The binder covers a surface of a teleost fish deoxyribonuclease where helices meet neighbouring strands and loops. This surface is rich in lysine and arginine, with a few aromatic and small nonpolar side chains among them. The binder itself is a helical miniprotein of 74 residues.

Target sequence: MKVASFNVRRLGTSKVDDKNVLKYLIKIVSRYSVLLILEVVDRTGKAMAMFLKELNDTRANKKHPYTMVKSPRLGRDTYKEQFVFLYRQDHVKLTHSYQYKDNKVGDEDAFAREPYILRFTCLNTVLKDLVLIPVHTKPEDSVKELDKLYDVVKVVKKKWKTDHIMILGDFNADGSYVTKRGMRNIRIRSDKKFHWVIGDDVDTTANTSNDHTYDRIVMYGDDMLNAMVPNSAKPFNFHKAFRLSKAMALSISDHYPVEVELTTAETVPQKKEEKEIEEEEVESPSVNPIPRKKKIPVRRKRKIGKSEQA

Starting binder sequence: QIDYDNLSDEEFQALAAELAGMSVEEMQELLDQMSEDTAFGLLLIAMDIVGDSSEAKLERLMEAFELYYEKRGQ

Predicted structure:
């Protein structure tokens, strides 16, 4: 199962209406089971609704459609963005969501864009659940915001009683925004339980005149690290993969997606064909897609691919 | 012999067009000779080349795409 974060840079009406950009954005999304999109600037929601429709109307995705989940519009000032998740309905099921609220006295405004945190049941990986903590720091505040993610992880661990946590997104964790000295002041960097699987020397930018590692994936604990396919944490160079011109690649974004692959579960016939849904909470997950069917949240993969209805 | 990961743009386009004419088994044998990123790019560009011109070619490409994902552990 591939999981990724992609800063598309100001994803809104102008990019969705550009037929060439839209085509390649759909191809990029289609690579992933779960994709976090950053810098969605779609005040009305119309552009993202059209994007989802075009994505699911694509023949490659018709049998494996996506659900879209959006955060509130976030930001301190008039400029607002959303965290947007796209996920394949037959690969994962959304079970919990939490818009982080910093209720600590004396620390009420730590983030420019508070994480919109999701928990999934994974239908076909060795991990049975996965928490995603999205990140898009304000460049000037990156050290403070990244350090605060330590407290976010503690809240999530207590709230949902799971250690299966991945932090991903645009950390701005390089160049003039976060120095080598600034990195030492970040608790998720100094605590060895946090595994930074995108190395410091990896270029995550699509601009060949720059070489920066702004986009990162951080795995909490050894279970997460052991579930990762070896050497799978990397940028996806869509410029090379699709043989794009430099101009076309930059019109899509000046960032590459950063991705990681989680190990699939073996397809071994067994009594665990018992419904994992029987262990799942009776709660219906709160999801904000265009609904297709109410049964989608708990659909099985090959070895247990049976719709739970009744 | 052939370094499929470093084809020129013209060679890549020609290969994508040739892929659309192969059987699913032939597609899988070819795709196994390149990186995952190149294979992914080639399949999707081949689907663009075919478009609506041949439903049979498009169906074979879509089948190859699904088999490739399942083989790689989706």

All structures and changes in binding described here are computed, and none is measured in the lab. Each variant is made from the parent, meaning the best design up to that point, and is compared with it. Mutations are always in the binder.

The E36Q variant is predicted to leave the binder far less able to bind the target. In the parent, E36 on helix 3 forms a salt bridge with target K2, although it also lies near the like-charged target E261. Glutamine keeps roughly the same shape but has no charge, and the variant cannot be placed on the target with confidence. The attraction to K2 probably outweighs any repulsion from E261, and E36 stays.

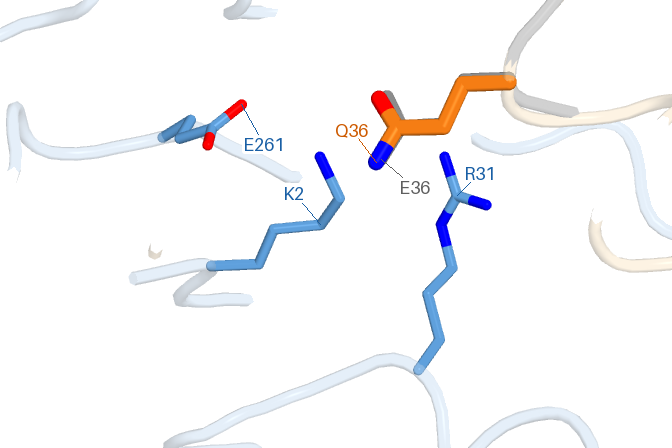
E36Q laid onto the parent's pose, with the old side chain in gray, the new one in orange and target K2, R31 and E261 in blue. Only one of the repeated predictions is pictured each time, with dashes for its possible hydrogen bonds; the description keeps to bonds found in a majority of the models.

The L58K variant, modelled in complex with the target, is seemingly a much weaker binder. L58 on helix 4 rests against target R59, whereas the lysine version has no reliable binding position. A likely reason is that a nonpolar neighbour of the arginine becomes a positive charge that repels it. The parent is unchanged.

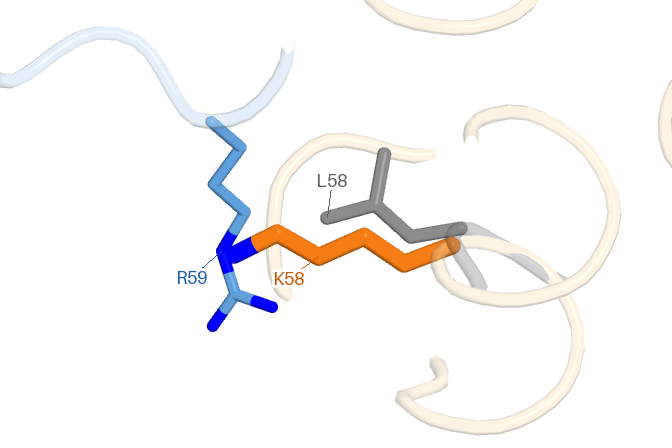
L58K laid onto the parent's pose, with target R59.

For F65L, the computed verdict is strongly stabilizing for binding. F65 on helix 4 only grazes target A60, and the leucine makes no consistent contact with the target, but the binder shifts position. The smaller side chain may let the helix settle better, though the contacts themselves do not explain the gain. This variant becomes the parent.

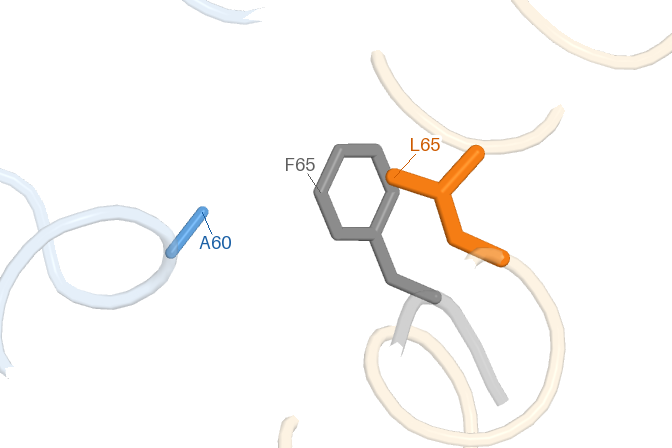
F65L with target A60.

The D48V variant is expected to make the binder much less capable of binding. D48 on helix 3 forms salt bridges with target K23 and K27. Valine can pair with neither and is also a modest helix former, and no dependable complex emerges. The lost charge pairing is the most direct explanation, and D48 is retained.

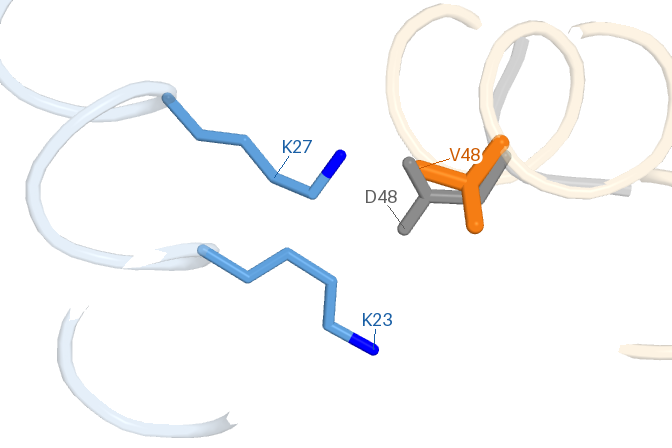
D48V laid onto the parent's pose, with target K23 and K27.

Modelled with the target, the L7F variant appears to be a far weaker binder. L7, in the loop before helix 1, just brushes target R243, and phenylalanine does the same while the binder's placement changes. So faint a contact does not account for the loss. The mutation is dropped.

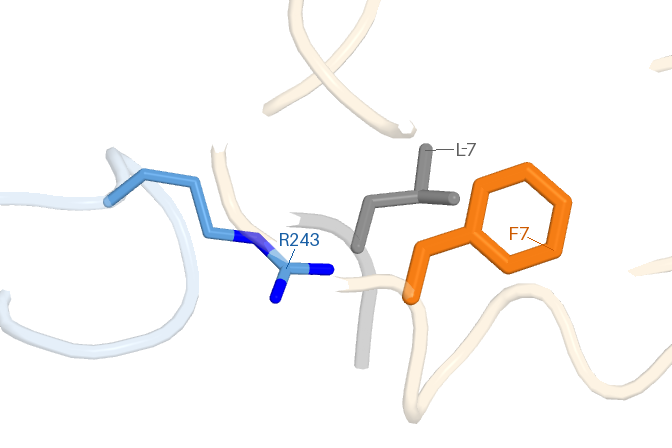
L7F with target R243.

For L7E+D48P, the predicted effect on binding is severely destabilizing. The parent has the light contact between L7 and target R243, and the salt bridges from D48 to target K23 and K27, while the variant cannot be reliably positioned. Proline removes the charge and may also distort helix 3, but its effect cannot be separated from that of L7E. Neither is kept.

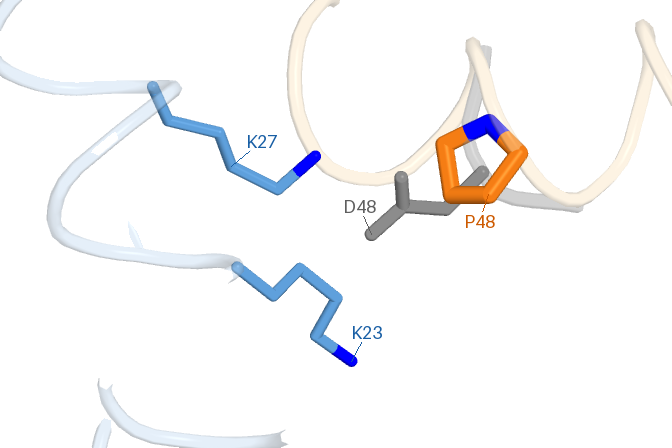
D48P from the double variant, laid onto the parent's pose, with target K23 and K27.

The D37V variant is computed to leave the binder far less able to hold the target. D37 on helix 3 forms salt bridges with target R31 and K234 and lies against target F236. Valine instead touches target A241, the binder moves, and neighbouring E36 loses its salt bridge with target K2. This suggests that D37 helps set the position of the whole helix, and it stays.

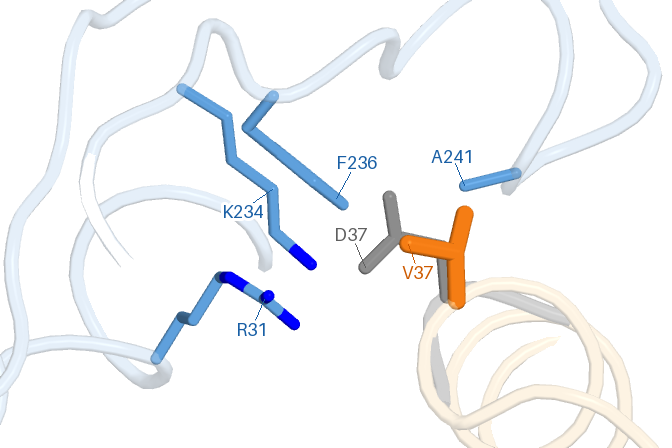
D37V with target R31, K234, F236 and A241.

In the modelled complex, the M62F variant looks like a much weaker binder. M62 on helix 4 sits against target A60 in the current parent, and phenylalanine reaches both A60 and R59. As the binder shifts, its I45 meets target F242 and its G73 backbone gains a hydrogen bond to target T264. These added contacts do not explain the loss, although the bulky ring may force a poorer overall fit. The parent stands.

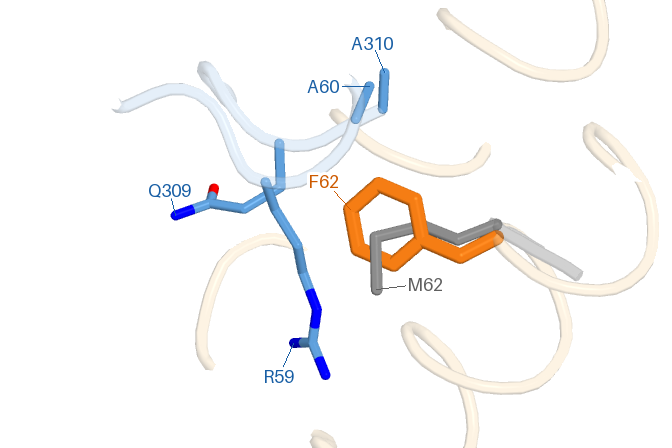
M62F with target R59, A60, Q309 and A310, the parent laid onto the variant's pose.

The L58M mutation is predicted to be strongly stabilizing for binding. Methionine lies against target R59 just as leucine does, but the binder settles differently, so that its F40 gains contact with target K27 and S30, and its M47 with target A60. A flexible side chain that, unlike lysine, is uncharged may suit the arginine while letting helix 3 sit closer. The parent now carries F65L+L58M.

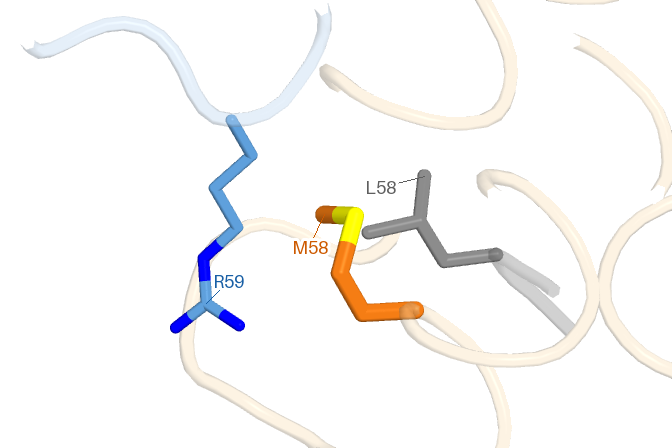
L58M with target R59.

The L7D+M47E variant is expected to leave the binder far less able to bind. The backbone at position 7 now hydrogen bonds to target R243, with either leucine or aspartate. M47 on helix 3 rests on target R59 and A60, whereas glutamate only skims target K27. Binder F40 loses target K27 and S30, and binder L65 loses the contact it now has with target A60. New contacts from binder L44 and D48 to target K27 and K23 apparently do not make up for the lost packing. Neither mutation can be blamed alone, and both are dropped.

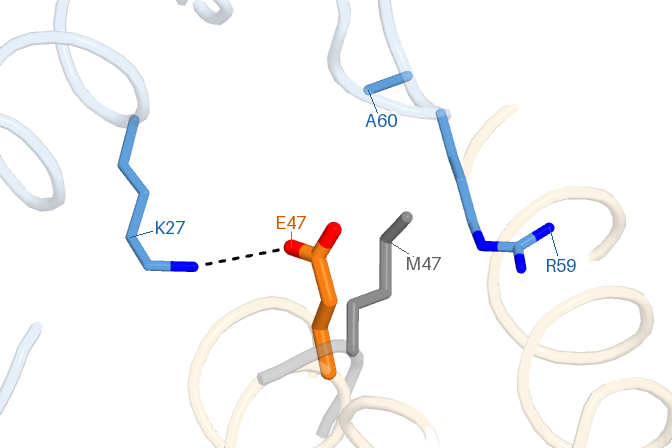
M47E from the double variant, with target K27, R59 and A60.

The E55K variant, modelled on the target, is seemingly a far weaker binder. E55 on helix 4 forms a salt bridge with target R59, while lysine finds no lasting partner. The binder moves, and its F40 loses contact with target K27. Reversing the charge probably turns attraction into repulsion, so E55 remains.

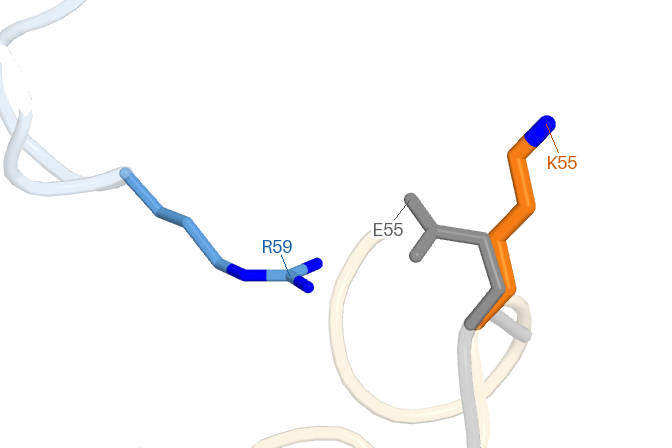
E55K with target R59.

For L7M+F40W, the computed verdict is strongly destabilizing for binding. Position 7 keeps its backbone hydrogen bond to target R243. F40 on helix 3 nestles among target K27, S30, R31, F236 and F242, and tryptophan gives up K27 and F236. Binder M47 and L65 also leave target A60, although binder D48 gains packing against target K23. The larger ring may fit this site poorly, but L7M could contribute too. The parent is unchanged.

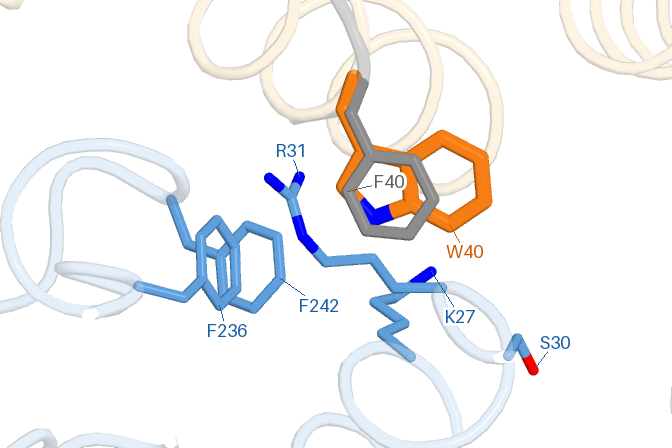
F40W from the double variant, with target K27, S30, R31, F236 and F242.

The N6W+E55W variant is predicted to make the binder much less able to engage the target. In the parent, loop residue N6 lightly touches target K240 and R243, and E55 pairs with target R59. With both tryptophans there is no trustworthy binding position. Loss of the salt bridge would agree with E55K, though the share of N6W is unknown. Neither is carried forward.

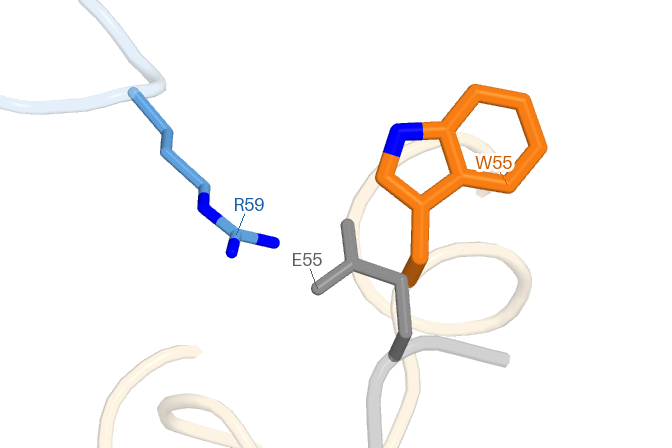
E55W from the double variant, laid onto the parent's pose, with target R59.

Modelled in complex, the K71M variant seems a much weaker binder. K71, near the end of helix 4, has no persistent target contact, and methionine only grazes target R302. The binder shifts, and its L44 backbone gains a hydrogen bond to target K27, but its M47 and L65 part from target A60 and its E66 from target H64. The harm is therefore probably indirect. K71 stays.

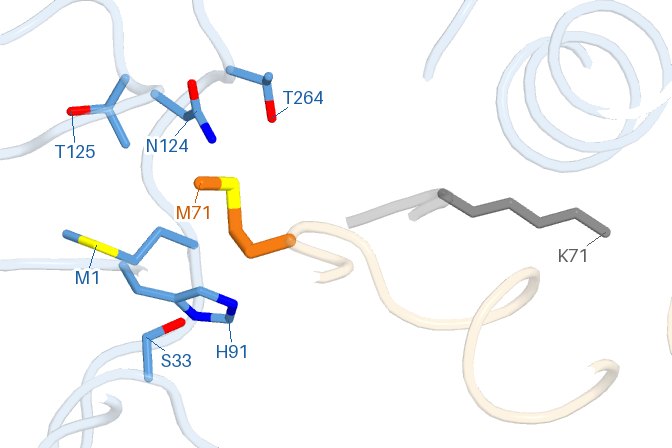
K71M with target M1, S33, H91, N124, T125 and T264, the parent laid onto the variant's pose.

For M62L+R72Y, the predicted verdict is stabilizing for binding. Leucine keeps the contact that M62 makes with target R59 in this parent. R72, at the end of helix 4, only brushes target M1, K2 and E261, whereas Y72 hydrogen bonds to K2 through its backbone as the binder repositions. Removing a positive charge near that lysine may help, but the credit cannot be divided between the mutations. Both are kept.

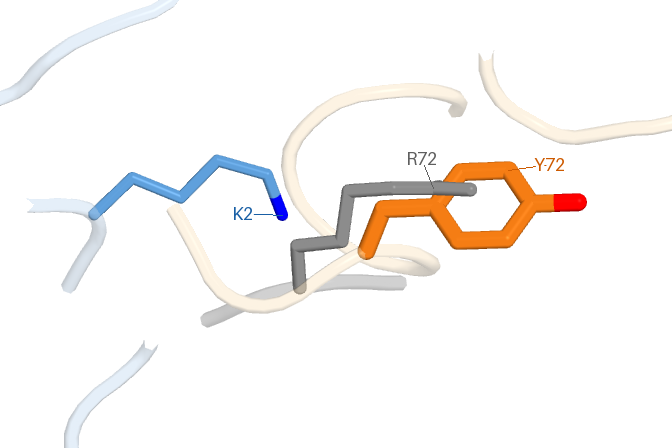
R72Y from the double variant, with target K2, the parent laid onto the variant's pose.

The best design overall is F65L+L58M+M62L+R72Y, with all four mutations on helix 4. It is predicted to bind far better than the starting binder, and its interface is modelled with confidence.

Final binder sequence: QIDYDNLSDEEFQALAAELAGMSVEEMQELLDQMSEDTAFGLLLIAMDIVGDSSEAKMERLLEALELYYEKYGQ

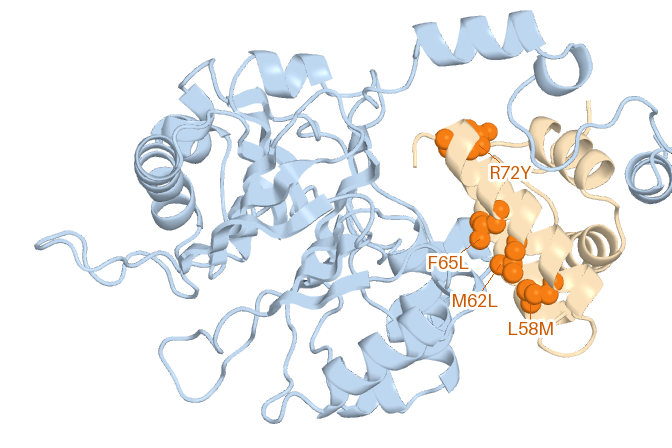
The whole final complex, with the target in pale blue, the binder in pale orange and the side chains that differ from the start as orange spheres.

Against this target, the predictions favor acidic side chains facing the basic surface. In the final design, binder E36 pairs with target K2 and R31, D37 with R31 and K234, D48 with K23 and K27, and E55 with R59. Between these charges, helix 3 supplies nonpolar packing, with F40 against target K27, R31, F236 and F242, L44 against K27 and F242, and M47 against A60.

On helix 4, near target R59 and A60, the predictions favor uncharged, nonaromatic side chains: methionine at 58 and leucine at 65, with leucine at 62 supported only together with Y72. Their benefit seems to lie in how the binder sits, since M58 is not itself among the final contacts. Hydrogen bonds, many through the backbone, line the edges. Binder residues 4 to 7 meet target K240 and R243, while binder E66, Y69, Y72, G73 and Q74 reach target H64, S30, R88, K2, M1 and Y32.

The predictions argue against removing any of the four acidic charges, placing lysine beside target R59, or putting phenylalanine at binder position 7, 62 or 65. Tryptophan at 40 and glutamate at 47 are also suspect, though each is seen only alongside another mutation. L7 and K71 are best left in place, even though their side chains have little contact with the target.